Changing a nanobody against translation initiation factor IF-1

The starting design is a 126-residue nanobody that meets translation initiation factor IF-1 mainly through its CDR1 and CDR2 loops. All structures and binding effects here are computed, not measured.

Target: MSQNKDLERTGIVVESLPNIMFRVKLEPVSGQEEGEEILTYLSGKMRLHRIRVLVGDKVLLELEPYGGKARIIKRL

Starting binder: QVQLQESGGGLVAAGGSLRLSCAASGNTKNVNRYGWYRQAPGKERELVASIFLKTITRYADSVKGRFTISRDNAKNTVYLAMASLKPEDTAVYYCAAIVIRVSASGSGPGSQERYWGQGTQVTVSS

Predicted structure:
Amino acid sequence: MSQNKDLERTGIVVESLPNIMFRVKLEPVSGQEEGEEILTYLSGKMRLHRIRVLVGDKVLLELEPYGGKARIIKRL
Amino acid sequence: QVQLQESGGGLVAAGGSLRLSCAASGNTKNVNRYGWYRQAPGKERELVASIFLKTITRYADSVKGRFTISRDNAKNTVYLAMASLKPEDTAVYYCAAIVIRVSASGSGPGSQERYWGQGTQVTVSS
């Protein structure tokens, strides 16, 4: 009950953006030749613990589909 | 920033089908999601369907099972396939692109900015 795998994605950070945002290229889903790119931001927990994310890092994302937001919750 | 152009509207008999298209241009890399809204005469504009990524969709209860939103990333185009149309579906249909902006006082997402197309009329005759 503590996890919703349908709302988690992994991907590679491809661009660091202002205001602690990042563009992430997602791993492709079934039926796609390449993954989509989305805008993401660090979770509050990661910011509180001062976790740095750099271009090239693999990250775990939590999606908020109806709000269109994607949050980086872990550096992998 | 983002320009949207709808097409595919028209007059159709009840029970019929239409497919709306929304061509997006401009700074589309910052769009988090797209949506279709509609506005009937005398009513407020309402969400019909939204799409986040290619696979995460939401529908108004009134159109579930009849309408399908999809997108073609190569063409920067969003579609609304409408089937089993009813007279109450008559409205101007608007495409929207939703961009999330970071708040001025902090990090992370703040406000959302919506960009609208000019709309396309769908009229369903009984």

Numbering runs sequentially along each chain, with no antibody scheme. In CDR1, binder K29 and N30 lie by target R23, while N32 and R33 hydrogen-bond to the target backbone at G68 and Y66. In CDR2, F52 rests against target L63, P65 and G68, L53 against target L26, E36 and I38, and K54 against target E36. From CDR3, P109 reaches target Y41.

1. Would F to D at position 52, with T to S at position 57, alter binding? Prediction: yes, it weakens. The mutant cannot be placed reliably on the target. Putting a charge where the ring met target L63 and P65 is the likelier cause, since binder T57 has no stable contact to lose.

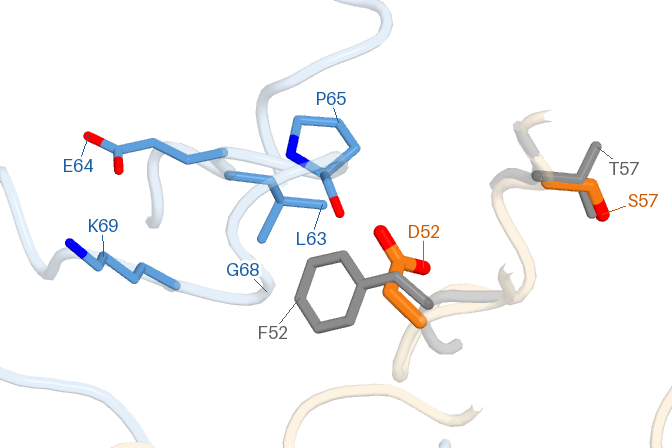
F to D at 52 and T to S at 57, overlaid on the parent pose near target L63 and P65 (old side chains gray, new orange, target blue). Throughout, dashed lines are the polar contacts of just the one model drawn; the description keeps to bonds found in a majority of the models.

2. If the binder carried K to R at position 29 and F to Y at position 52, would binding strengthen? Prediction: yes, and this mutant becomes the parent sequence. R29 remains near the like-charged target R23, but adds a backbone hydrogen bond to it and salt bridges to target E15 and E37. Y52 lies against target L63 and G67. Either change could supply the gain.

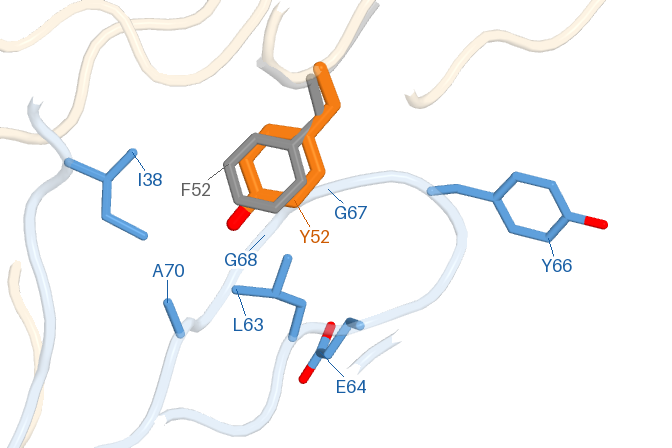
F to Y at 52, near target L63, G67 and G68.

3. Suppose I to F at position 100 and V to M at position 102 were present. Would this be a poorer binder? Prediction: no, a better one, and both carry forward. Position 100 trades target L39 for Y41 and K69. Where valine only grazed the surface, M102 meets target M21 and Y41 and makes a backbone hydrogen bond to N19. The larger side chains plausibly cover this patch better.

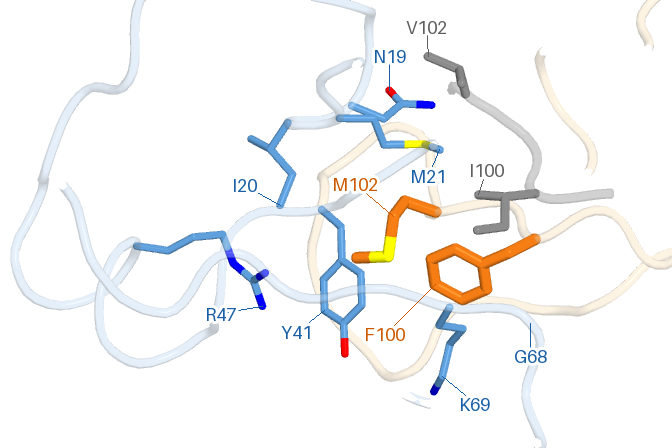
I to F at 100 and V to M at 102 near target M21 and Y41, with the old binder overlaid on the new pose.

4. Does Y to F at position 52, with G to S at position 106, affect binding? Prediction: it seems to, as binding weakens. The ring keeps most neighbors but, lacking the hydroxyl, loses its hydrogen bond to the target K69 backbone, present in the current parent. S106 loses glycine's backbone bond to target R47. Either loss may matter.

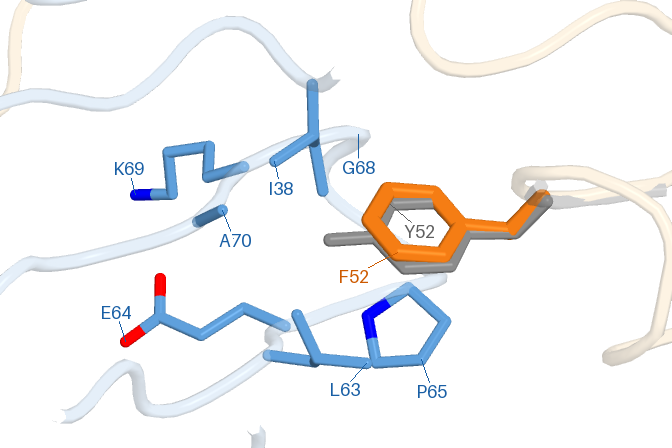
Y to F at 52, near target L63 and K69.

5. If S to G at position 103 were the only difference from the parent sequence, would binding remain the same? Prediction: yes, roughly. Serine only brushes target N19 and glycine has no lasting contact, so little seems at stake. The parent keeps serine.

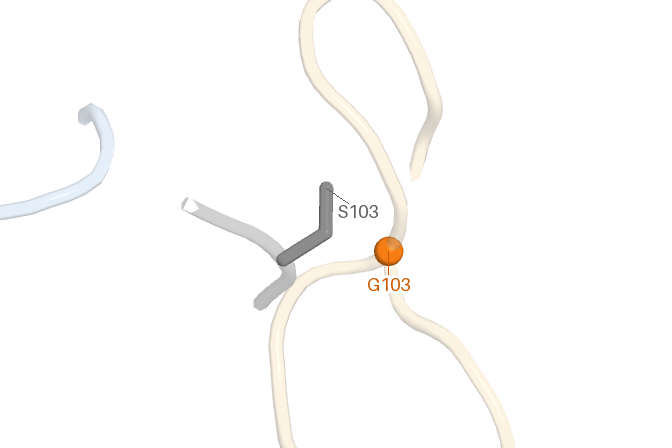
S to G at 103, with no target residue close enough to draw.

6. L to S at position 53, with S to R at position 103: gain, loss, or wash? Prediction: a large loss. No dependable bound arrangement emerges. Small, polar serine probably cannot replace leucine against target L26 and I38, though the bulky arginine may also interfere.

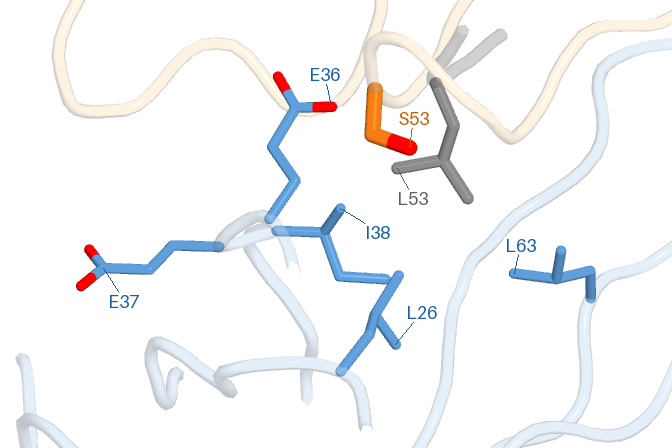
L to S at 53, near target L26, E36 and I38.

7. Would M to H at position 102 and P to E at position 109 make the binder bind differently? Prediction: yes, more weakly. H102 still reaches target M21 and Y41 but lacks the backbone bond to N19, and E109 loses proline's faint touch on target K69. A polar ring may suit this patch less than flexible methionine.

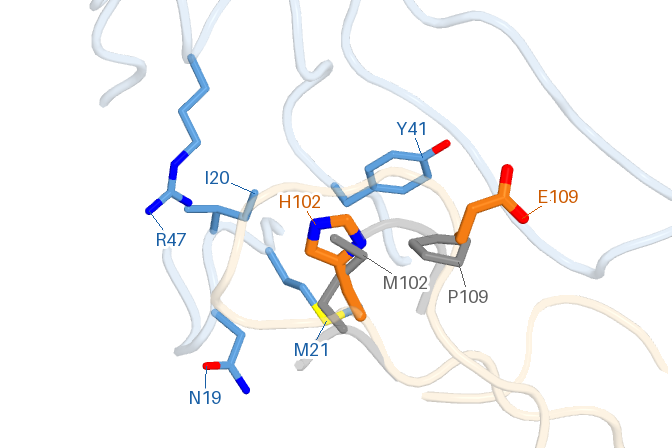
M to H at 102 and P to E at 109, with target N19, M21 and Y41.

8. With K to N at position 54 and A to T at position 104, would binding get stronger? Prediction: no, it would weaken greatly. N54 keeps the backbone bond to target E36, but neither it nor binder L53 now nestles against that glutamate. Position 104 still skims target N19. Lysine's length and charge may be what is missed.

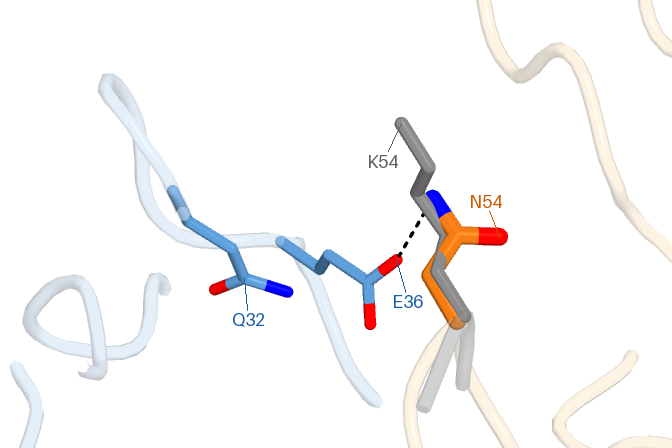
K to N at 54, near target Q32 and E36.

9. Suppose we make I to T at position 98 and M to L at position 102. Is the binder poorer? Prediction: yes, much poorer. L102 meets target P18, giving up N19, M21 and Y41, while T98 loses a marginal contact with target G67. Branched leucine may not fit where methionine does.

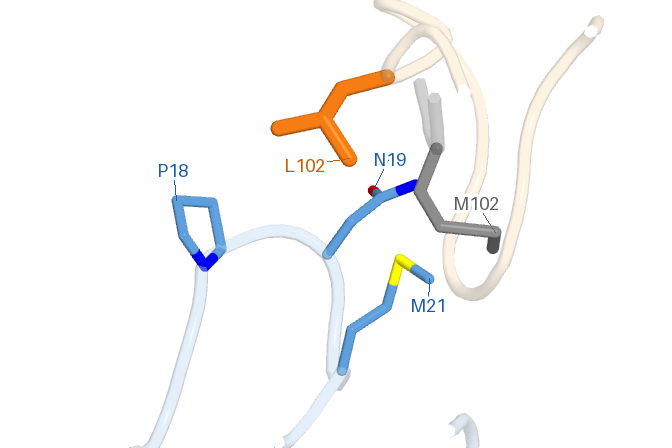
M to L at 102 near target P18, N19 and M21, with the old binder overlaid on the new pose.

10. Do Y to K at position 52 and K to T at position 54 affect binding? Prediction: they seem to, as it weakens sharply. K52 hydrogen-bonds to the target backbone at E64 and G68, and T54 adds bonds to target Q32 and E36. These apparently cannot make up for the ring's broad packing.

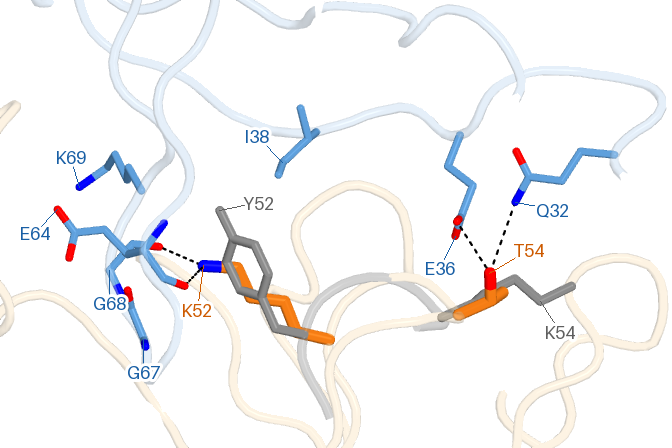
Y to K at 52 and K to T at 54, near target Q32, E36, E64 and G68.

11. If N to D at position 30 and F to V at position 100 were the only differences, would binding hold? Prediction: no, it would fall steeply. V100 gains a backbone bond to target K69 but leaves Y41, and D30 loses a light contact with target R23. Lost aromatic packing is one plausible cause.

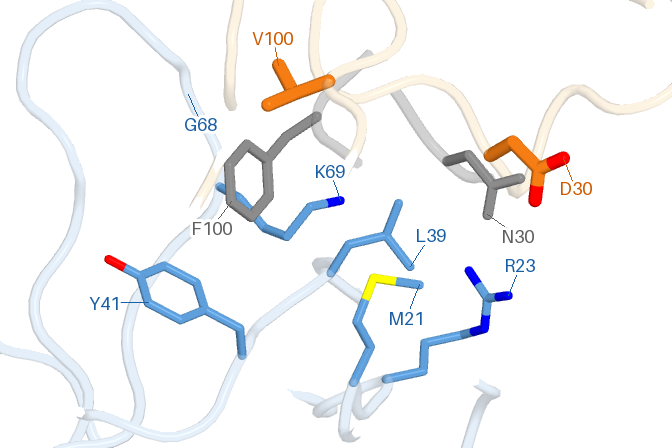
N to D at 30 and F to V at 100, near target R23, Y41 and K69.

12. Y to V at position 52, with F to L at position 100: gain, loss, or wash? Prediction: a heavy loss. V52 only grazes the patch tyrosine covered, and L100 retains target K69 but not Y41. Hydrophobic character alone seems insufficient to replace both rings.

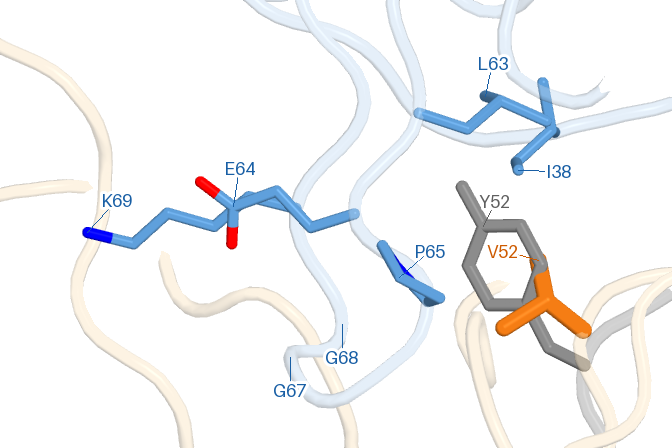
Y to V at 52, near target I38, L63 and P65.

13. Would L to I at position 53 and F to Y at position 100 shift binding from that of the parent sequence? Prediction: yes, it is weaker. I53 loses target L26 and I38, and Y100 exchanges target Y41 for G68. Even close chemical relatives appear to disturb the fit.

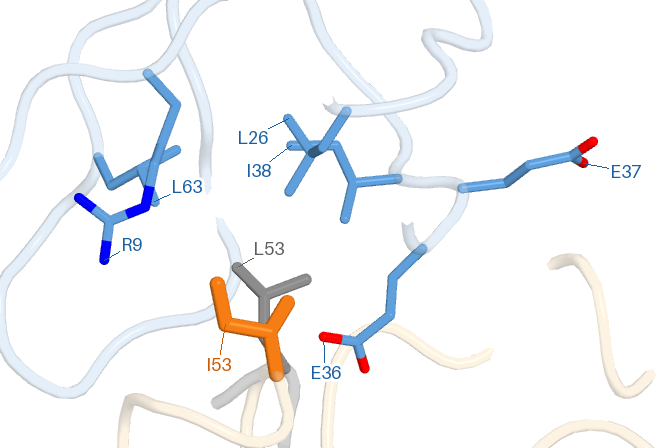
L to I at 53, near target L26, E36 and I38.

14. If the binder carried R to K at position 33, would binding strengthen? Prediction: yes, and K33 joins the parent sequence. Both residues hydrogen-bond to the target backbone at P65 and Y66 and rest on G68, so the contacts do not explain the gain.

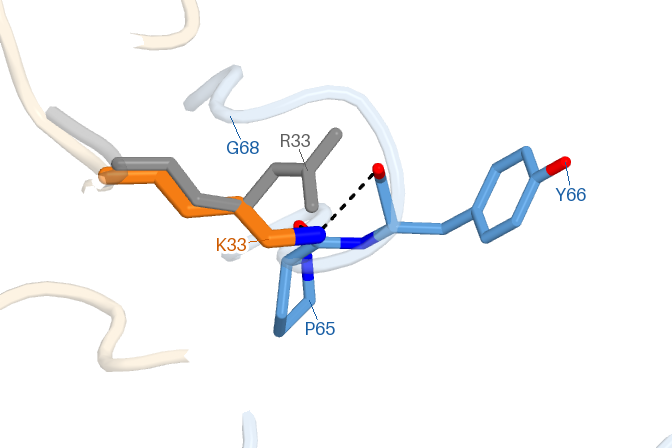
R to K at 33, near target P65, Y66 and G68.

15. Suppose Y to T at position 52 were present. Would the binder be poorer? Prediction: yes, far poorer. Tyrosine spans target L63, E64, P65, G68 and K69 and bonds to the K69 backbone, whereas threonine merely brushes target I38. As a lone change, this is the clearest evidence that position 52 matters.

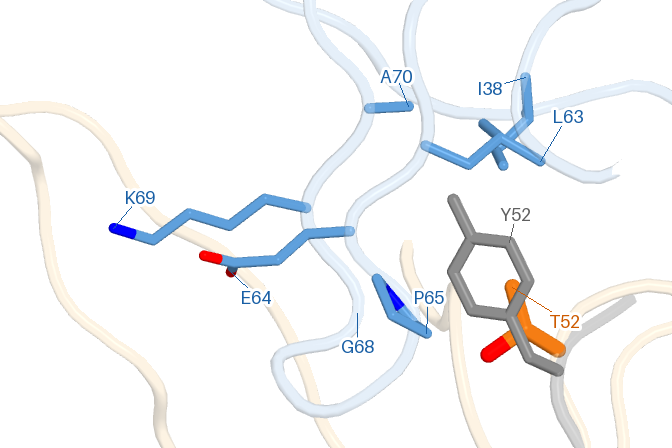
Y to T at 52, near target I38, L63 and K69.

16. Do K to S at position 54 and G to Q at position 106 influence binding? Prediction: apparently so, as it drops greatly. S54 hydrogen-bonds to target E36 but loses lysine's packing and backbone bond there. Q106 gives up the bond to target R47, perhaps because the loop needs glycine's flexibility.

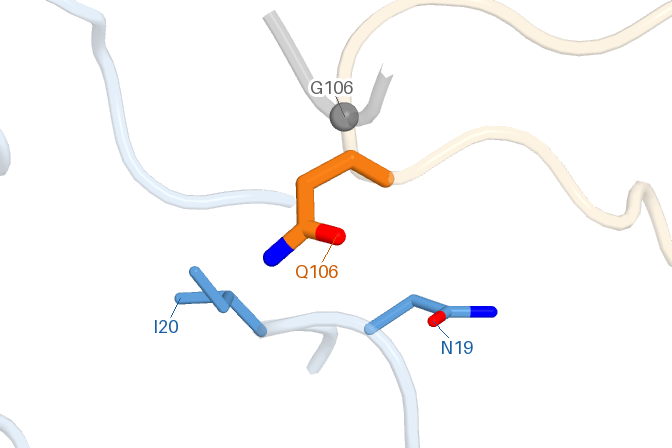
G to Q at 106, near target N19 and I20.

17. With only K to F at position 33 and L to I at position 53, would binding stay the same? Prediction: no, it would decrease. Phenylalanine's side chain cannot donate lysine's hydrogen bonds to the target P65 and Y66 backbone. I53 keeps target I38 but loses L26 and E36. Both may contribute.

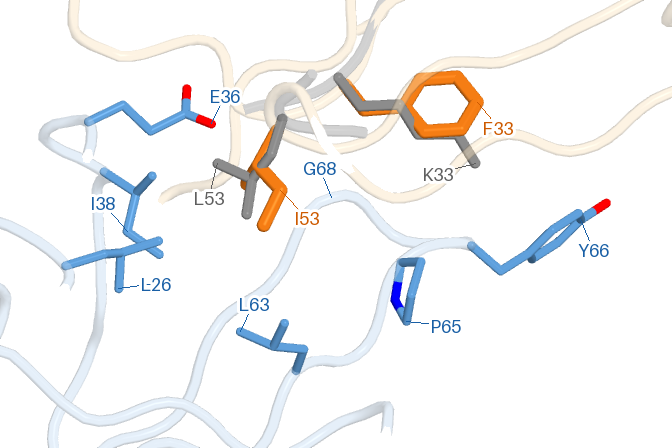
K to F at 33 and L to I at 53, near target L26, I38, P65 and Y66.

18. I to V at position 56: gain, loss, or wash? Prediction: a loss. Valine is one carbon smaller, yet both sit against target P65, so the contacts leave this result unexplained.

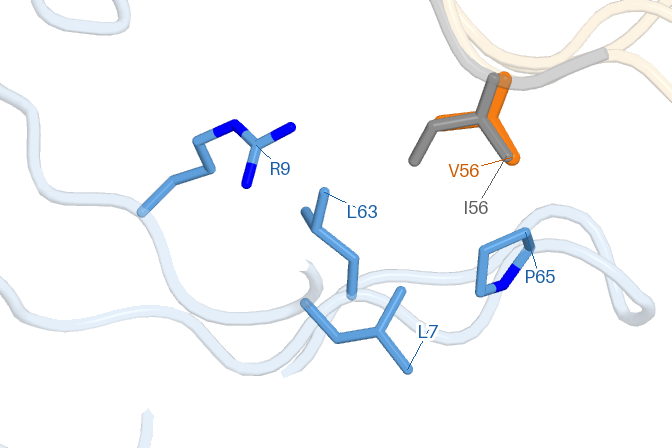
I to V at 56, near target L63 and P65.

The best design is mutant 14, which carries R29, K33, Y52, F100 and M102. Its interface is confidently modelled, and it is predicted to bind far better than the start.

Final binder: QVQLQESGGGLVAAGGSLRLSCAASGNTRNVNKYGWYRQAPGKERELVASIYLKTITRYADSVKGRFTISRDNAKNTVYLAMASLKPEDTAVYYCAAIVFRMSASGSGPGSQERYWGQGTQVTVSS

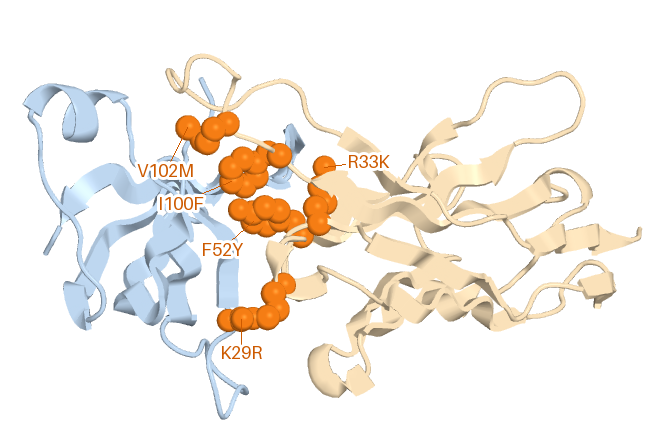
The final complex, with the target pale blue, the binder pale orange and side chains that differ from the start as orange spheres.

The predictions favor tyrosine at binder position 52, covering target L63 and P65 and bonding to the K69 backbone, and binder F100 and M102 around target Y41. They favor binder L53 against target L26 and I38, and binder I56 against target P65. Positive binder side chains suit three places: R29 by target E15 and E37, K33 at the target P65 and Y66 backbone, and K54 along target E36. Binder G106 preserves a backbone bond to target R47, while position 103 tolerates glycine.

They disfavor non-aromatic residues at 52 and 100, shorter ones at 54 and 56, and even similar substitutes for L53 or M102. Only the preferences at 33, 52 and 56 have support from single changes; the others are inferred from pairs.